# Substitutions in a minibinder against an XRE family regulator

The target was the XRE family transcriptional regulator with a cupin sensor from Rathayibacter oskolensis, or possibly one domain of it.

Target sequence: MTEETEQPPALAADIGALVHALRQARGLSMRVLAASAGVSQPFLSKLENGKLLPSLSTLYALAAALEVPPAELVPAVASSDDTTPEEHLRASDAPNAPRARLVVGGPGRTTEAYLFTTRPGESDDVDFAHPGEEFVFVIEGTAVLSYADGPHRSVSAGESVTIDTERPHRWSVPADAAGAARYLLVTTHSA

Starting binder sequence: MRRLDVPVPLRTVSRAAYYIKKGYSDNEIVDRLPELPPRVAFSLIRQLRYGEPDQLPYGFRLRIR

Predicted structure:
Amino acid sequence: MTEETEQPPALAADIGALVHALRQARGLSMRVLAASAGVSQPFLSKLENGKLLPSLSTLYALAAALEVPPAELVPAVASSDDTTPEEHLRASDAPNAPRARLVVGGPGRTTEAYLFTTRPGESDDVDFAHPGEEFVFVIEGTAVLSYADGPHRSVSAGESVTIDTERPHRWSVPADAAGAARYLLVTTHSA
Amino acid sequence: MRRLDVPVPLRTVSRAAYYIKKGYSDNEIVDRLPELPPRVAFSLIRQLRYGEPDQLPYGFRLRIR
Repeated sequence: MTEETEQPPALAADIGALVHALRQARGLSMRVLAASAGVSQPFLSKLENGKLLPSLSTLYALAAALEVPPAELVPAVASSDDTTPEEHLRASDAPNAPRARLVVGGPGRTTEAYLFTTRPGESDDVDFAHPGEEFVFVIEGTAVLSYADGPHRSVSAGESVTIDTERPHRWSVPADAAGAARYLLVTTHSA
Repeated sequence: MRRLDVPVPLRTVSRAAYYIKKGYSDNEIVDRLPELPPRVAFSLIRQLRYGEPDQLPYGFRLRIR
């Protein structure tokens, strides 16, 4: 047995406390909750006692078993933190150019449309690969579409491109660009 | 079958959950999570509201880091 030296972050301990409190409020034994969530009873015990950090999949299974949204099992950042992010954003509080807006979409819809504003030096930092159809129309500036295996493609204002969605891809604007790119991204799923 | 695992920091998950509980819209929350690419942030927010969807709309799976 390796030493039990895992030190979960303080937020992981708080997740365990929320799970425990909700289970107790519903009068559920650990055995019943563990069975409902598809986890072992020893695992649930370690989780509730803050000895491990659950995966998001485990969190979702527990939330479903407890009949709450997953957000209810995630403790808020400390109260002072909830005012600090907003205070840091106030001086640059210009809502006219957010990084992204979901303009069409939501659960159960087959079409999603996003309006992106990507500033010089910004990048997705992760690749996306997914089924469905997707295109971009650039409203302002120039954005770069990059496939992981190449090629890279510049797309400028007034131009459009259809994305080969199953090839890993990302968007960026070079750090030396003259300005931000604004573009509409439309993606669809089968009905 | 998952295609990609995308790590999200636990503090980011906690902040997203906080904004959800405060009643912020998805768009408002994404503006407050600058450490995530916007599509990752939208996916996290939806999963924290509704659980993991049957379809993974961006072909990736989120995990806490």

Every structure and effect on binding described here was predicted by computation rather than measured.

## A17→F and P34→Y

Binder A17, in helix 1, rested against target A71 and V74, while loop residue P34 grazed target R99. The variant scored below the starting design, which remained the incumbent.

F17 also reached target P70, and Y34 stayed marginal. The binder shifted, however, and its V13, I20 and K21 lost contacts with target V74 or A71. The bulky phenyl ring may have wedged helix 1 away.

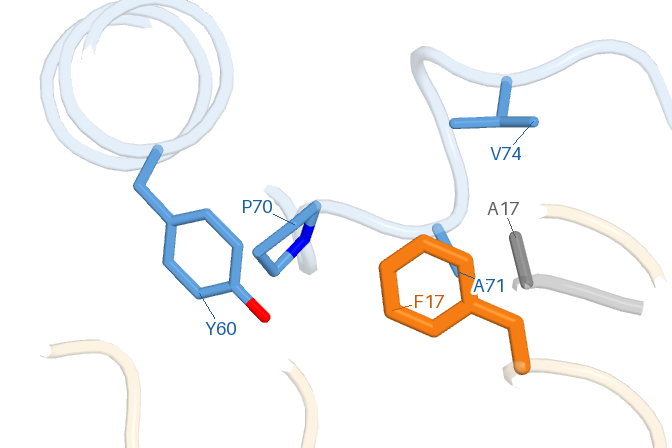
A17→F beside target Y60, P70, A71 and V74, with the old side chain gray, the new one orange and target residues blue. These views use one predicted model apiece and draw its polar contacts as dashes; some don't hold up in repeat predictions, and the text doesn't count them.

## S14→M and Y19→W

In helix 1, S14 touched target L11 and hydrogen-bonded to the backbone of target P75 and V77. Y19 had no steady partner. Together the substitutions scored about level with the incumbent and were not kept.

M14 lay against target L11 and V77, and W19 met target S79. New packing perhaps offset the lost hydrogen bonds.

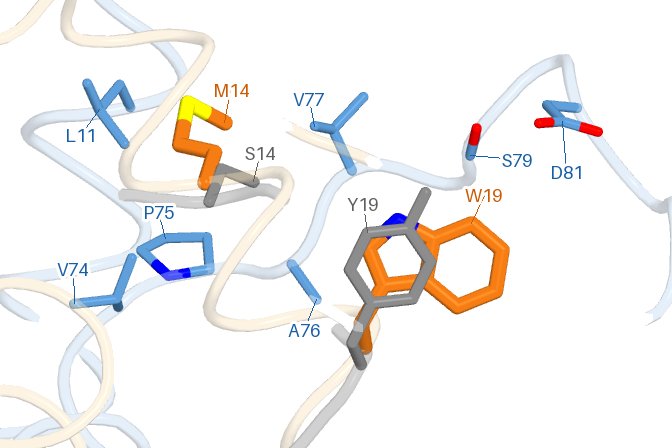
S14→M and Y19→W with target L11, P75, V77 and S79.

## N27→G and L33→E

N27, in binder helix 2, leaned on target R101 and hydrogen-bonded to the backbone of target L102. Loop residue L33 bonded through its backbone to target R99. This pair was computed to be unfavorable and was discarded.

E33 preserved the backbone bond, but G27 merely brushed target A100. Losing the asparagine contacts, or placing flexible glycine in a helix, could explain the decline.

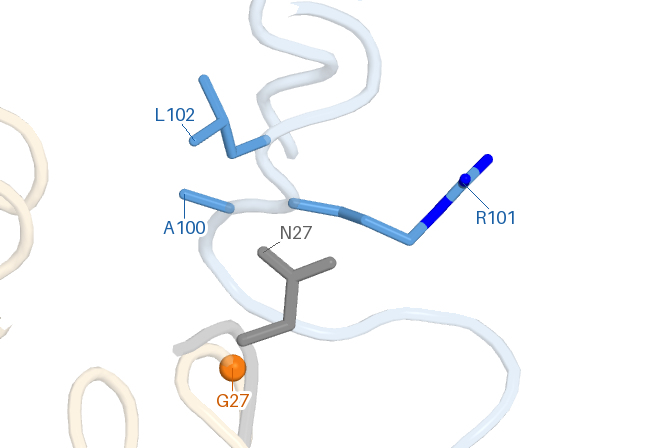
N27→G near target A100, R101 and L102.

## Y50→F and G51→V

Y50 ended binder helix 3 against target P107, and the following G51 lightly touched target Y60 and P70. The variant scored far below the incumbent and was dropped.

Its placement on the target was too uncertain to assign contacts. Glycine after a helix often adopts backbone angles that valine tolerates poorly, a possible cause, although this pair alone could not settle the blame.

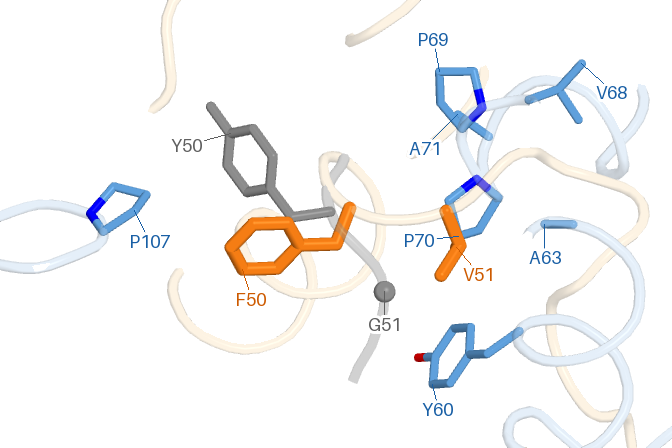
Y50→F and G51→V, laid onto the earlier design's pose, near target Y60, P70 and P107.

## R3→N and L10→Y

Binder loop residue R3 lacked a stable contact, whereas L10 in helix 1 met target L11 and L53. The computed effect was roughly neutral, and the incumbent stayed.

N3 skimmed target A129, while Y10 retained target L11 and exchanged L53 for P75. This site apparently had room for an aromatic ring.

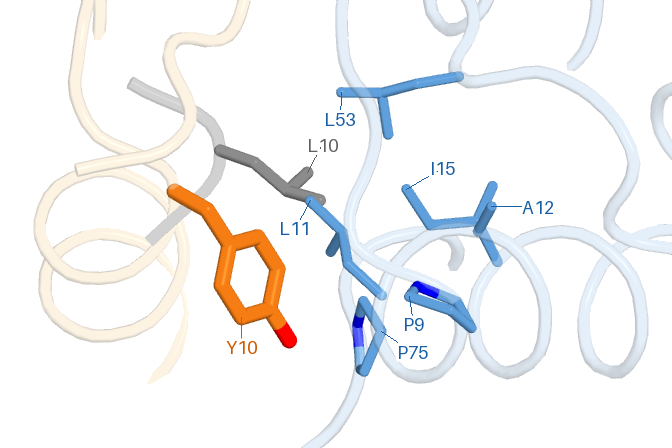
L10→Y among target L11, L53 and P75.

## P38→L and L62→I

P38, early in binder helix 3, nestled against target R99, A100 and F116. L62, in strand 2, grazed target L56. Replacing both was computed to be unfavorable, so neither change was kept.

I62 engaged target L56 more fully, but L38 traded target F116 for P98, and binder L36 lost its backbone bond to target R99. Proline may have held the preceding loop in a shape suited to that bond.

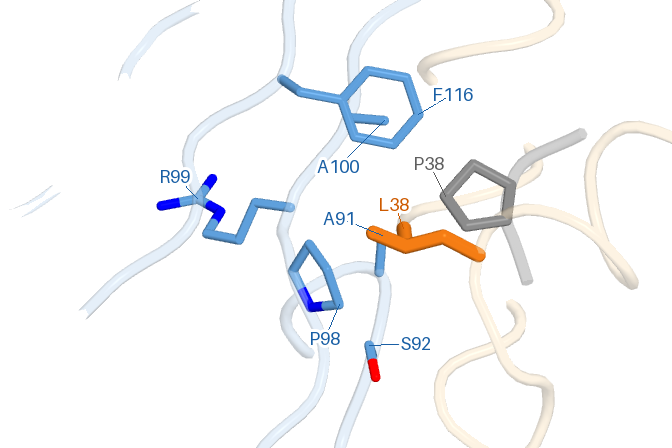
P38→L with target P98, R99, A100 and F116.

## R11→E and P57→N

Binder R11, in helix 1, only brushed target V77, as loop residue P57 did target H130 and H189. The variant scored about even with the incumbent and was set aside.

E11 found no steady partner, and N57 made only glancing contact with target H130 and P131. Both positions seemed peripheral enough to accept quite different chemistry.

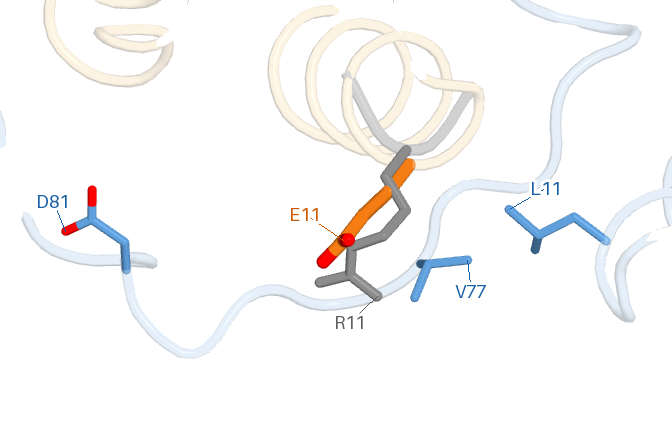
R11→E near target L11, V77 and D81.

## R11→N and Y50→F

These substitutions altered binder R11, at the fringe of target V77, and Y50, against target P107. Predicted binding hardly changed, and the incumbent stood.

N11 had no lasting contact, while F50 still met target P107. The tyrosine hydroxyl thus appeared dispensable, implicating G51→V in the earlier large decline.

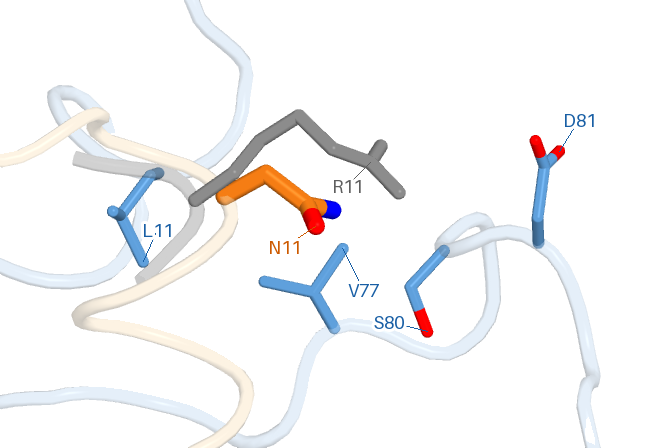
R11→N near target L11, V77, S80 and D81.

## R46→N and R61→S

R46, in binder helix 3, formed a salt bridge with target E112, and R61 in strand 2 had no regular partner. This variant scored close to the incumbent and was not adopted.

Neither new residue held a target contact. The bridge may have contributed little, since pairing charges also costs them favorable interactions with water.

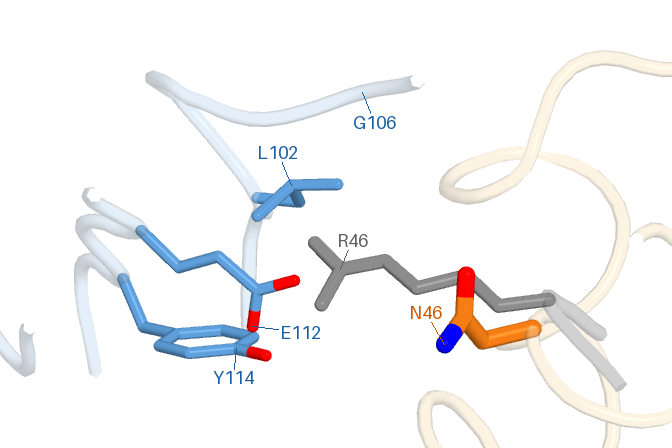
R46→N beside target L102, E112 and Y114.

## D31→M and P34→Y

D31, in binder helix 2, skirted target P98, R99 and A100, and binder P34 grazed R99. The pair was computed to be about neutral and was not carried forward.

M31 settled against target P98, and the Y34 backbone bonded to target R99, without evident benefit. Tolerance of Y34 here suggested that A17→F had been the first variant's liability.

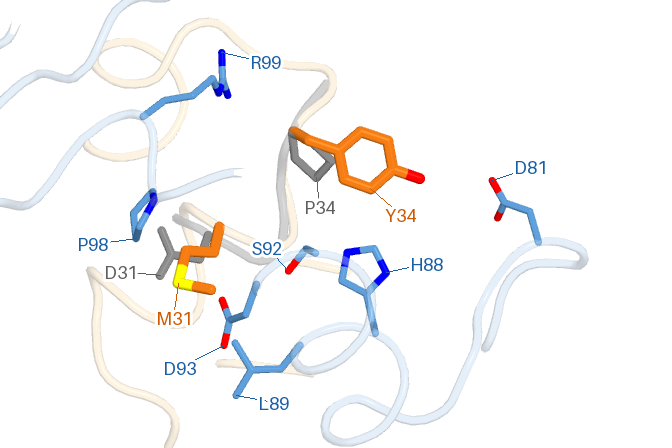
D31→M and P34→Y with target H88, P98 and R99.

## R11→K and Y50→R

Binder R11 lay at the edge of target V77, while the Y50 ring rested on target P107. With both replaced, the design scored below the incumbent and was rejected.

K11 only grazed target L11, and R50 loosely approached target P70, G106 and P107. Because position 11 had tolerated other changes, losing aromatic packing against proline was the likelier cause.

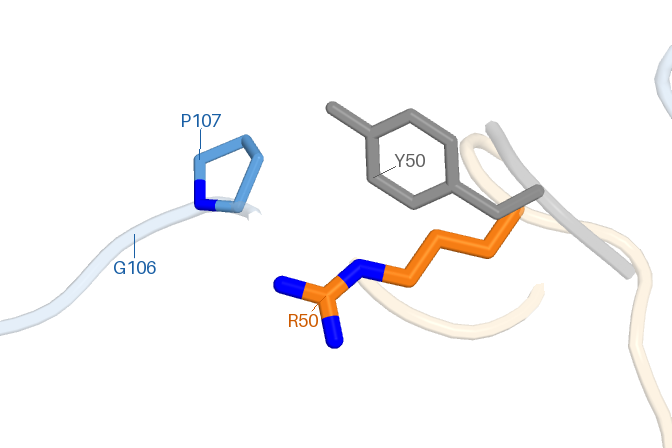
Y50→R beside target G106 and P107.

## P37→N and Q47→E

P37, in the loop before binder helix 3, brushed target V126. Q47, within that helix, lay against target Y60 and hydrogen-bonded to it. The pair was computed to be favorable, and the variant became the incumbent.

N37 gained a hydrogen bond to target D124, which proline could not donate. E47 preserved the interactions with target Y60, and its carboxylate might accept a hydrogen bond more strongly. Either substitution could have supplied the gain.

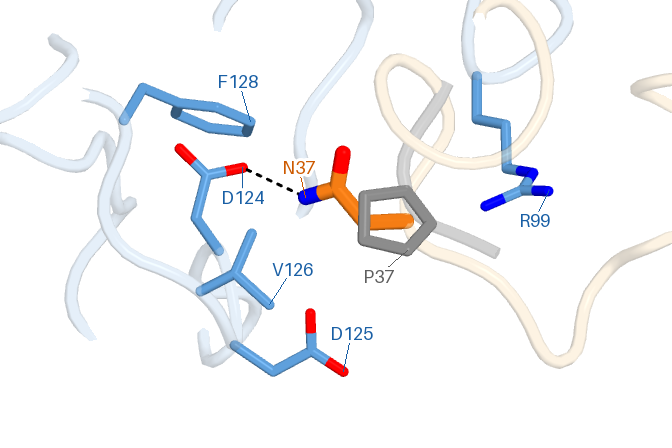
P37→N near target R99, D124 and V126.

## V13→I and Y58→F

V13, in binder helix 1, touched target V74. Loop residue Y58 leaned on target Y114 and hydrogen-bonded to it and to target E112. The variant scored above the incumbent and replaced it.

I13 spanned target V74 and L56. F58 gave up the hydroxyl's bonds but stayed against target Y114 and formed a backbone-to-backbone bond with target A129. Binder R39 also switched its salt bridge from target E134 to D124. Fuller hydrophobic packing or a better seated loop may have helped, but their contributions were not separated.

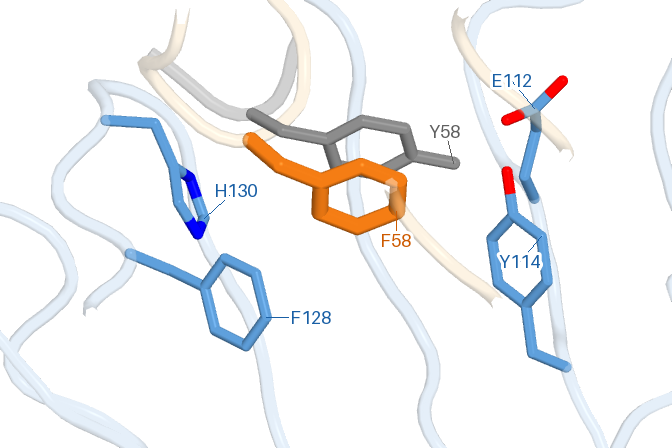
Y58→F among target E112, Y114, F128 and H130.

## A17→L and Q55→S

Binder A17 sat against target A71 and V74, and loop residue Q55 hydrogen-bonded to the backbone and side chain of target S190. These substitutions were computed to be unfavorable, leaving the incumbent in place.

L17 retained only target V74, and S55 just skimmed target H189. Binder I13, Y18 and I20 all lost packing contacts. As with phenylalanine, bulk at position 17 probably unseated helix 1, though the lost glutamine bonds may also have mattered.

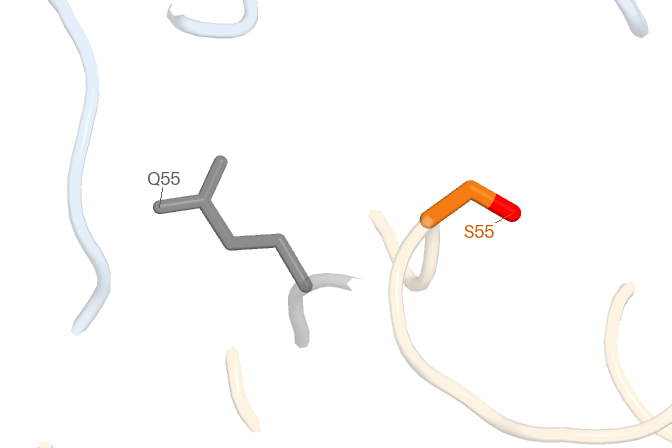
Q55→S, with the old binder laid onto the new pose and no target residue near enough to draw.

## I13→A and Y24→F

Binder I13 bridged target L56 and V74, while loop residue Y24 lightly touched target D82. The variant scored far below the incumbent and was discarded.

A13 scarcely reached target V74, and F24 had no steady partner. Binder K21 and Q55 also lost bonds to the target backbone. A hydrophobic gap at position 13 was the likeliest cause, although Y24→F could have contributed.

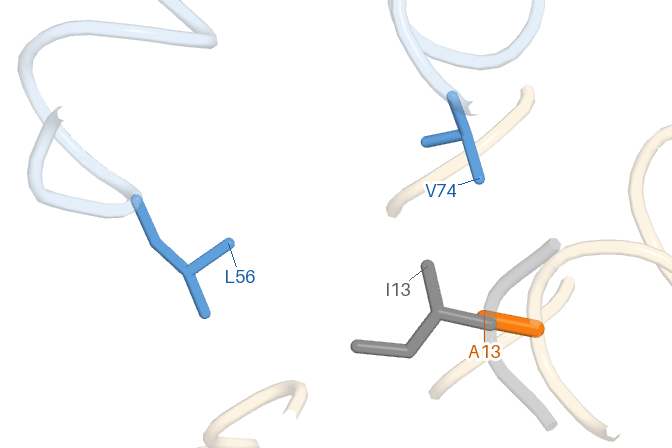
I13→A beside target L56 and V74.

## The final design and what the target favored

The best design carried V13→I, P37→N, Q47→E and Y58→F. It scored far above the start, and its interface was predicted with confidence.

Final binder sequence: MRRLDVPVPLRTISRAAYYIKKGYSDNEIVDRLPELNPRVAFSLIRELRYGEPDQLPFGFRLRIR

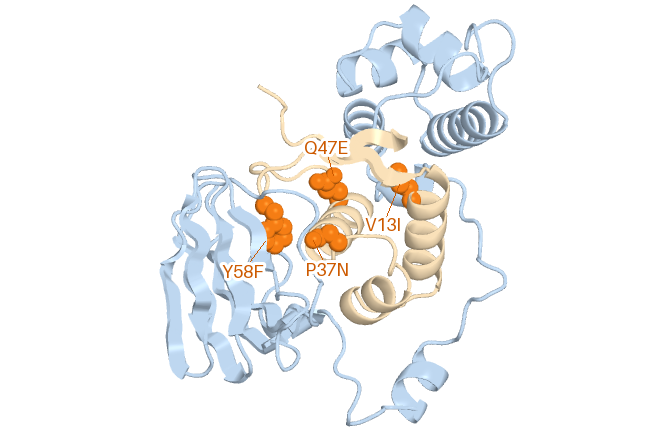
The final complex, with the target pale blue, the binder pale orange and side chains that differ from the start as orange spheres.

Because substitutions came in pairs, preferences at single positions remained inferences. In binder helix 1, the predictions favored isoleucine at 13 to span target L56 and V74, and small alanine at 17 against target A71 and V74. In and around helix 3, they favored asparagine at 37 for target D124, proline at 38, a hydrogen-bond acceptor such as glutamate at 47 for target Y60, an aromatic ring at 50 for target P107, and glycine at 51. Elsewhere they favored phenylalanine at 58 against target Y114, and amides at 27 and 55 for target L102 and S190.

Binder positions 10, 11, 14 and 46 appeared tolerant. The predictions disfavored variants that truncated 13 or 27, enlarged 17, put arginine at 50, or replaced the likely backbone-shaping residues P38 and G51.